The target is a DUF1993 domain-containing protein from Alphaproteobacteria.

Target sequence: MLQGRAFLAARRDDAVDAGFFKQVQTACDSPKLCIARLSGIAAPVNDDSEATIAELQTRIADTLGYIASVPREAIDGQEAREVTLTFPGGEMKFLGQPYVTGFAIPNFYFHVTTAYILLRGAGVPVGKRDYMGERV

Starting nanobody, numbered sequentially along the chain: QVQLQESGGGLVQSGGSLRLSCAASRNIDEFLYSGWYRQAPGNQRELVASIFRTGRALYVDSVKGRFTISRDIAENTVYLQMNSLNPEDTAVYYCKGLELERRPGSEYWGKGTQVTVSS

The predicted pose of the binder on its target:
């Protein structure tokens, strides 16, 4: 997974707005809910109340801990498991593999990229290397 | 390197209780999470309970209300209190810890402790 905690840890000011917080929250929720939906192991619930970067870092750590705690065996073999997402306008149904490849992964990267763009727009000096997690 | 050592397993009658301990050689407050897993003969290892860096706990449905995971950071020890045991809880119980690092962290496992619940 991306170096999300290192990415946020490099930021020391509060020049970002509520839109950035929402992107980080959603970027955490996408993989968390993916694992919960495929494994059947309920994930910790977040109430989206973060008001500081430190609180976002805590959410990221909990998300990584949850994902790491779920055994591979709970996920392996779930390619055909039915996944239902409920929206105000209806439902979307997927099989497990198309859900991961067609929704969960693209959704995660959409929100990570949006958070990155918001940091750059706020003047945080981050670049592609920071996004990719490469060392100079 | 962190070493994990489980203790507290044994033979117990159905309805009884046991407390498992997982002593870490250092630094459990640096873990992203610690967890207890179990494996019965012929089965895959399964998650039982996790405790995250924030102290939040997660339990699988089969043990909810009967088991409690906790930790003592000063003693570098993770506990699993197991109450109302039944024969289906019979397994080798393993402790796991995942260290927080700049890249995906080091994962550590104990050697396991046997829990046997007689009917």
């Amino acid at each position: 997974m991306l170096q999300g905690r290192a990415f946020l840890a490099a930021r020391r000011d509060d020049a970002v707005d509520a839109g950035f917080f929402k992107q980080v929250q959603t970027a955490c929720d996408s993989p968390k809910l993916c694992i919960a939906r495929l494994s059947g192991i309920a994930a910790p619930v977040n109430d989206d109340s973060e008001a500081t970067i430190a609180e976002l870092q805590t959410r990221i750590a909990d998300t990584l801990g949850y994902i790491a705690s779920v055994p591979r065996e709970a996920i392996d073999g779930q390619e055909a498991r039915e996944v239902t997402l409920t929206f105000p306008g209806g439902e979307m149904k997927f099989l497990g593999q198309p859900y991961v490849t067609g929704f969960a992964i693209p959704n995660f990267y959409f929100h990570v990229t949006t958070a990155y763009i918001l940091l750059r727009g706020a003047g945080v000096p981050v670049g592609k290397r920071d996004y990719m997690g490469e060392r100079v | 390197q962190v070493q994990l050592q489980e203790s507290g397993g044994g033979l117990v009658q159905s309805g009884g209780s046991l407390r498992l301990s997982c002593a870490a050689s250092r630094n459990i407050d640096e873990f992203l999470y610690s967890g207890w897993y179990r494996q019965a003969p012929g089965n895959q290892r399964e998650l039982v309970a996790s405790i995250f860096r924030t102290g939040r706990a997660l339990y699988v449905d089969s043990v909810k209300g009967r088991f409690t995971i906790s930790r003592d950071i000063a003693e570098n020890t993770v506990y699993l209190q197991m109450n109302s045991l039944n024969p289906e809880d019979t397994a080798v119980y393993y402790c796991k810890g995942l260290e927080l690092e700049r890249r995906p962290g080091s994962e550590y496992w104990g050697k396991g402790t046997q829990v046997t619940v007689s009917s």

All structures and changes in binding described here were computed, not measured.

The first mutant was Y33K/F52Y. In the starting design, the initial reference, Y33 of CDR1 lay against target G65, A68 and S69 and hydrogen-bonded to the A68 backbone, while F52 of CDR2 covered target P44, G65 and Y66. The pair was predicted to be very harmful. No reliable complex emerged. Burying a charged lysine against this uncharged helical surface may have been costly, but the replacements were not tested separately.

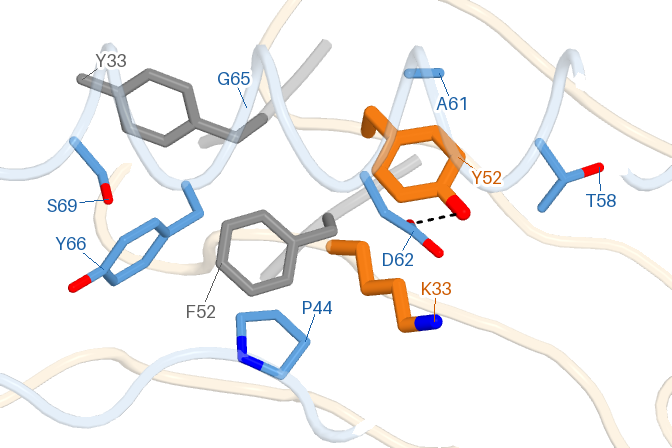
Y33K/F52Y near target P44, G65, Y66 and S69, with old side chains gray, new ones orange and target residues blue. These views use one predicted model apiece and draw its polar contacts as dashes; some don't hold up in repeat predictions, and the text doesn't count them.

Next came F52H/L58Y/P104I. Alongside F52, the binder's L58 rested on target Y66, whereas P104 in CDR3 had no lasting contact. This combination was also predicted to be strongly harmful, and its placement was uncertain. A more polar ring at 52 or extra bulk at 58 could have disturbed the CDR2 packing.

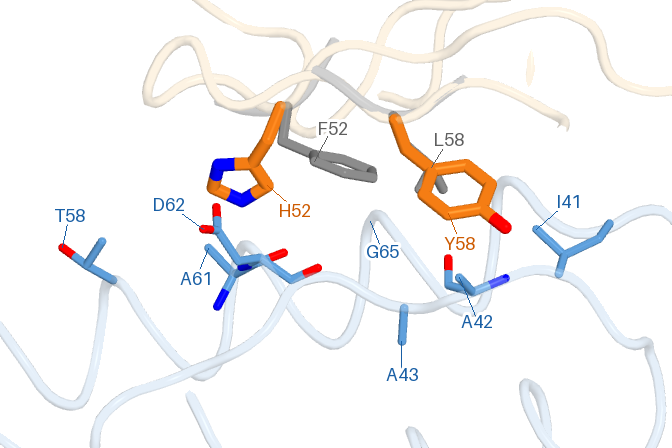
F52H and L58Y overlaid on the reference pose, near target I41, A43, D62 and G65.

R56E replaced a CDR2 arginine that touched target P44, hydrogen-bonded to the V45 backbone and formed a salt bridge with D62. On its own, it was predicted to be severely harmful. The nanobody no longer docked convincingly, probably because glutamate cannot donate that hydrogen bond and brings negative charge close to D62.

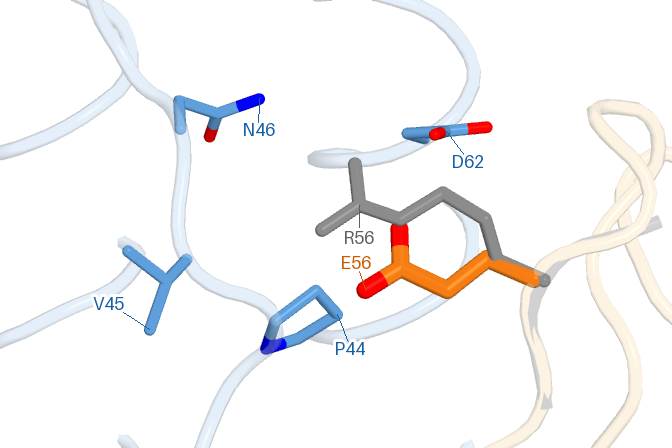
R56E overlaid on the reference pose, beside target P44, V45 and D62.

F52W/R103N enlarged the ring over target G65 and removed a CDR3 charge near the similarly charged target R135. The prediction was that this would be very harmful. With no dependable structure, any relief of repulsion could not be assessed; tryptophan may have been too large to fit against the helix.

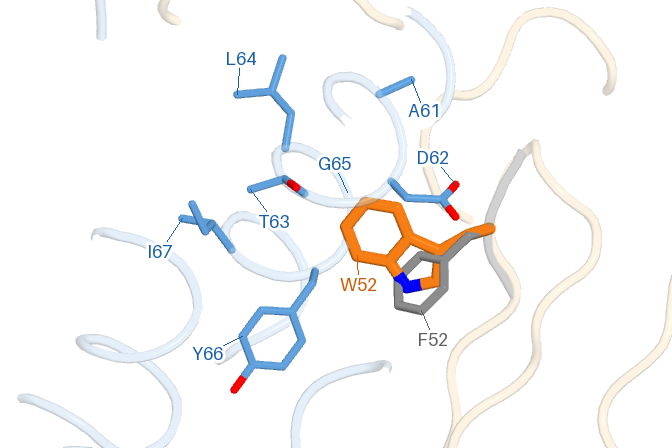
F52W overlaid on the reference pose, by target D62, G65 and Y66.

Y33E/T54K/R56K altered the tyrosine on the target helix, the arginine reaching target V45, and CDR2's T54, which hydrogen-bonded to target D62. Together they were predicted to do great harm, leaving the binding mode unresolved. A buried glutamate or the loss of the short hydroxyl side chain at 54 might have been responsible.

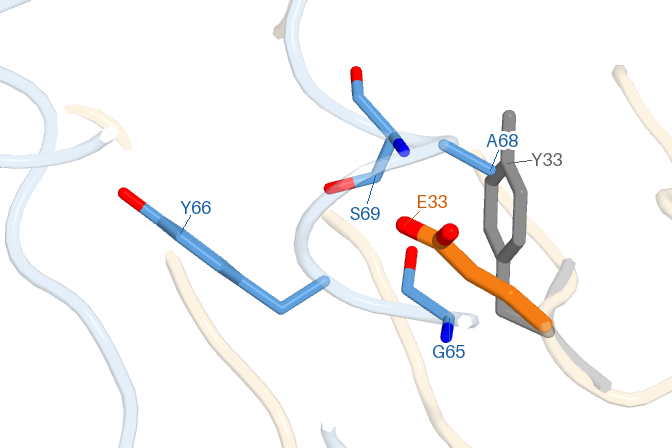
Y33E overlaid on the reference pose, facing target G65, A68 and S69.

In L32V/R56I/K96I, the original CDR1 leucine touched target A61, L64 and G65, while R56 and CDR3's K96 hydrogen-bonded to the target backbone at V45 and A68, respectively. The mutant was predicted to be highly harmful. It had no trustworthy pose. Isoleucine side chains cannot make either bond, and valine has less reach than leucine, so several losses may have added up.

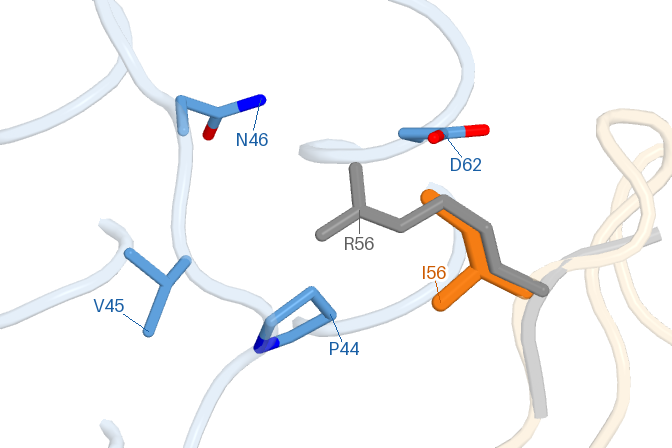
R56I overlaid on the reference pose, near target P44, V45 and D62.

Y33H/F52I/T54Y changed both aromatic residues flanking target G65, along with the threonine bonded to target D62. The predicted effect was very harmful. No clear docking arrangement remained. Tyrosine may have crowded the space at 54, although either accompanying replacement could have contributed.

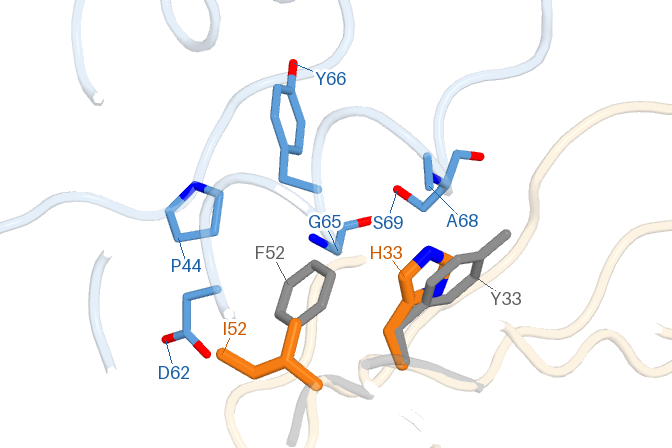
Y33H and F52I overlaid on the reference pose, around target P44, G65, A68 and S69.

F52Y/L100N added a hydroxyl to the ring over target P44, G65 and Y66, and replaced a CDR3 leucine with no persistent contact. It was predicted to be harmless but no better, so the reference stayed. Y52 kept G65 and Y66 and traded P44 for a hydrogen bond to target S69, perhaps an even exchange; N100 remained disengaged. This tolerance of Y52 pointed to Y33K as the likelier problem in the first mutant.

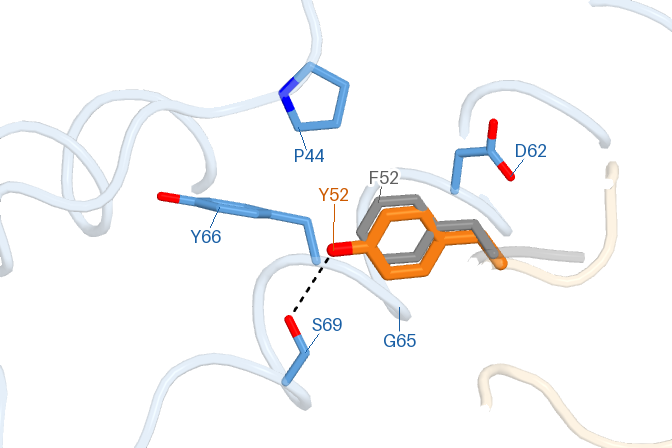
F52Y among target P44, G65, Y66 and S69.

F52L/L98F replaced the same phenylalanine and a CDR3 leucine that only grazed target A68. The pair was predicted to be helpful and became the reference. L52 fitted against target P44, D62 and G65, F98 settled onto A68, and the binder's L58 gained contact with P44. A smaller side chain may have let CDR2 sit more snugly while the new ring filled space over alanine, though neither replacement could be credited alone.

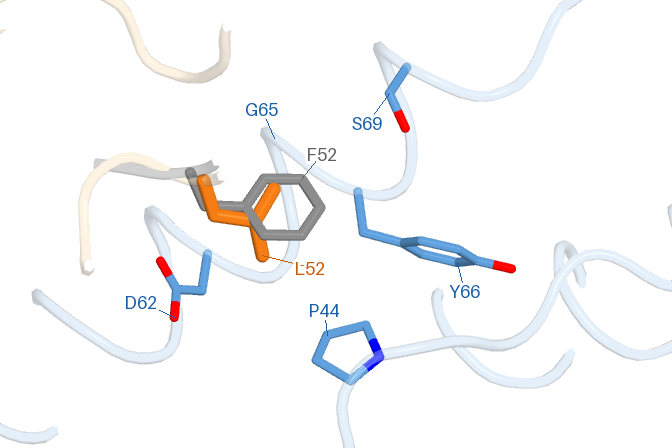
F52L among target P44, D62, G65 and Y66.

The next mutant was R56H/K96Y. In the new reference, R56 still met target P44 and the V45 backbone but lacked its salt bridge, and K96 only brushed target A68. These replacements were predicted to be markedly harmful. The complex could not be modelled with confidence. Histidine may have been too short to reach V45, or tyrosine too bulky at 96.

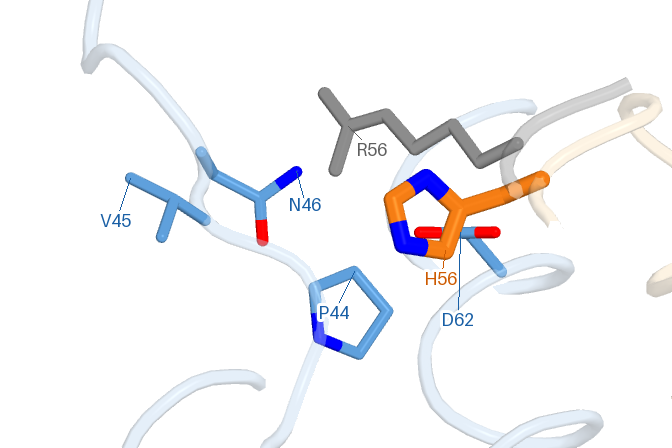
R56H near target P44, V45 and D62.

T54S removed a methyl group from the threonine that touched and hydrogen-bonded to target D62. This single replacement was predicted to be helpful and was carried forward. S54 bonded to D62 through both its side chain and its backbone, suggesting that the smaller residue let the loop approach the carboxylate more favorably.

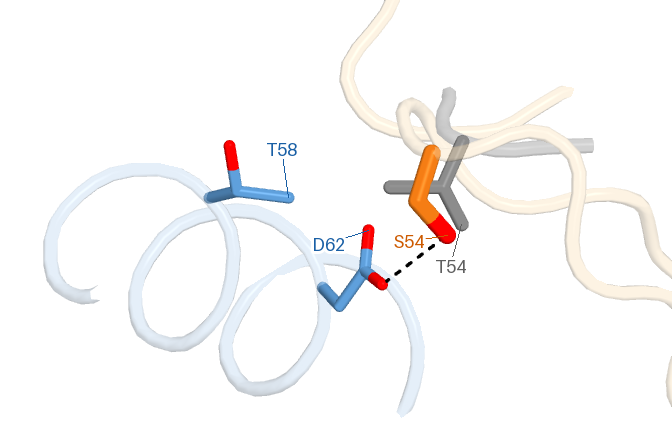
T54S beside target T58 and D62.

Y33M/R53L/R56K followed. Y33 still lay over target G65, A68 and S69, CDR2's R53 bonded to target D62 through its backbone, and R56 contacted target P44 and V45. The combination was predicted to be helpful, making it the next reference. M33 covered G65 and S69, L53 kept the backbone bond and added packing on target A61, and K56 retained only the V45 bond. The binder's S50 and K96 also gained hydrogen bonds, to target S69 and the A68 backbone. Nonpolar side chains plausibly suited this helix of small residues, but their individual shares were unknown. Evidently K56, previously part of a harmful mutant, could be accommodated.

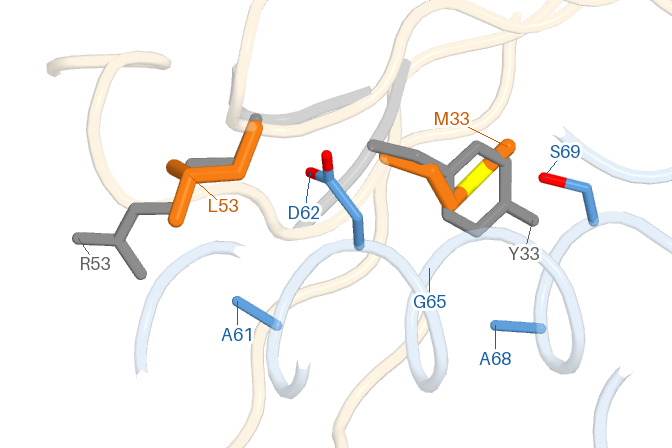
Y33M and R53L along target A61, D62, G65, A68 and S69.

S50L/R102Q replaced the CDR2 serine newly bonded to target S69 and a CDR3 arginine with no steady partner. It was predicted to be harmless, with no gain, and was not kept. L50 scarcely reached S69, Q102 made no lasting contact, and the binder's L58 shifted from target Y66 to A43. The serine's hydrogen bond therefore appeared dispensable.

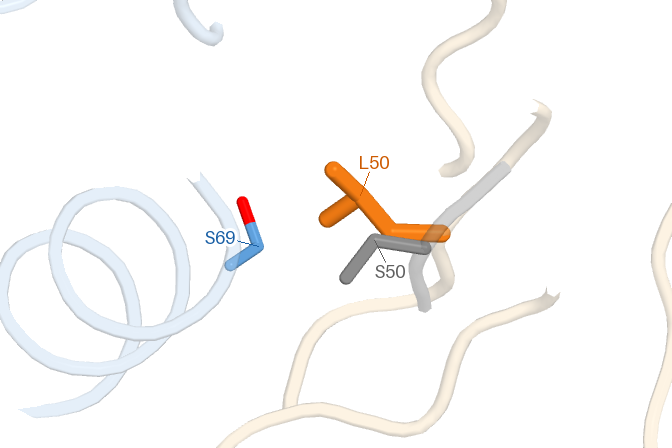
S50L next to target S69.

L32H/L52H/R102K put histidines in place of the leucine on target A61 and L64 and the leucine on target P44, D62 and G65, and again changed the unengaged R102. The mutant was predicted to be very harmful. No credible pose was found. Polar rings probably suited these packed positions poorly, consistent with the earlier mutant containing H52, though neither histidine was tested alone.

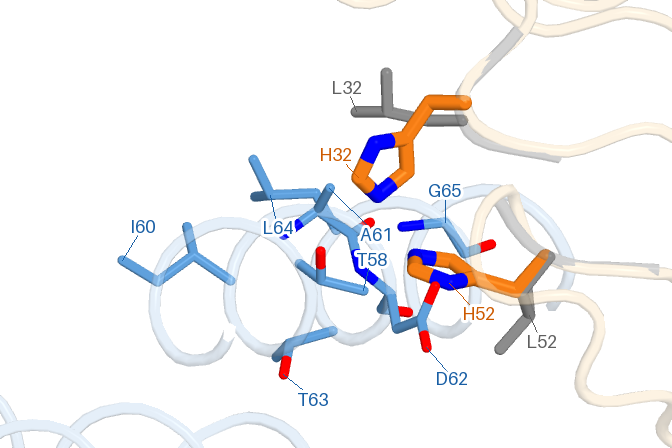
L32H and L52H overlaid on the reference pose, near target A61, D62, L64 and G65.

K56Y replaced the lysine that hydrogen-bonded to the backbone of target V45. It was predicted to be harmless without improving on the reference, which was retained. Y56 preserved that bond and leaned on target P44, while the binder's L52 lost its own P44 contact. Position 56 thus seemed to depend more on a far-reaching hydrogen-bond donor than on positive charge.

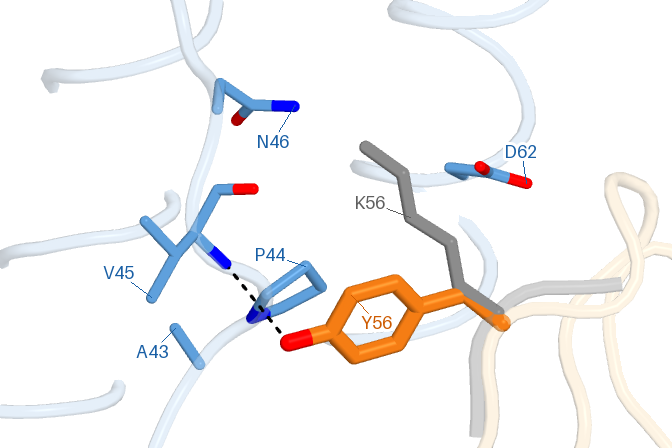
K56Y beside target P44, V45 and D62.

The best design overall carried Y33M/F52L/R53L/T54S/R56K/L98F. It was predicted to bind much better than the starting nanobody, with a confidently modelled interface.

Final sequence: QVQLQESGGGLVQSGGSLRLSCAASRNIDEFLMSGWYRQAPGNQRELVASILLSGKALYVDSVKGRFTISRDIAENTVYLQMNSLNPEDTAVYYCKGFELERRPGSEYWGKGTQVTVSS

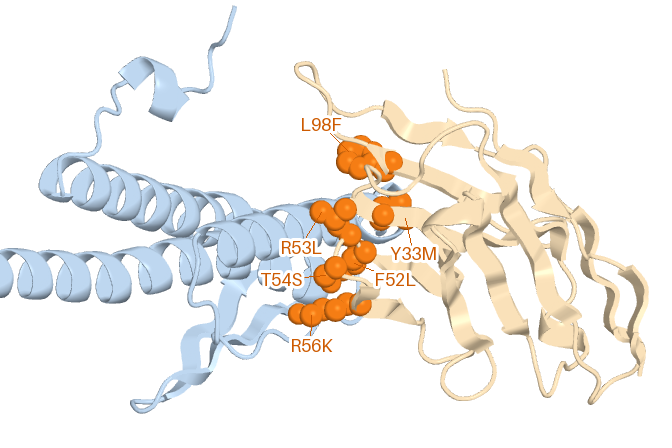
The final complex, with the target pale blue, the binder pale orange and side chains that differ from the start as orange spheres.

For this target, the predictions favored nonpolar packing along the helix from A61 to S69 and against the neighboring P44 loop. On the binder, this meant leucines at 32, 52, 53 and 58, methionine at 33 and phenylalanine at 98, although the new residues among these were only tested in combinations. Framework Y37, Q44 and L47, never varied, extended the interface over target S69, E73, I41 and P71.

The favored polar contacts were a small serine at binder position 54 for target D62, a long donor at 56 (lysine, arginine or tyrosine) for the target V45 backbone, and K96 for the target A68 backbone. Binder positions 50, 100 and 102 tolerated change without predicted benefit. The clearest thing to avoid was negative charge at 56. Charged residues at 33, histidine at 32 or 52, tryptophan at 52, large side chains at 54, and isoleucine or histidine at 56 were also suspect, as was replacing K96, but that evidence came only from mutants with several replacements.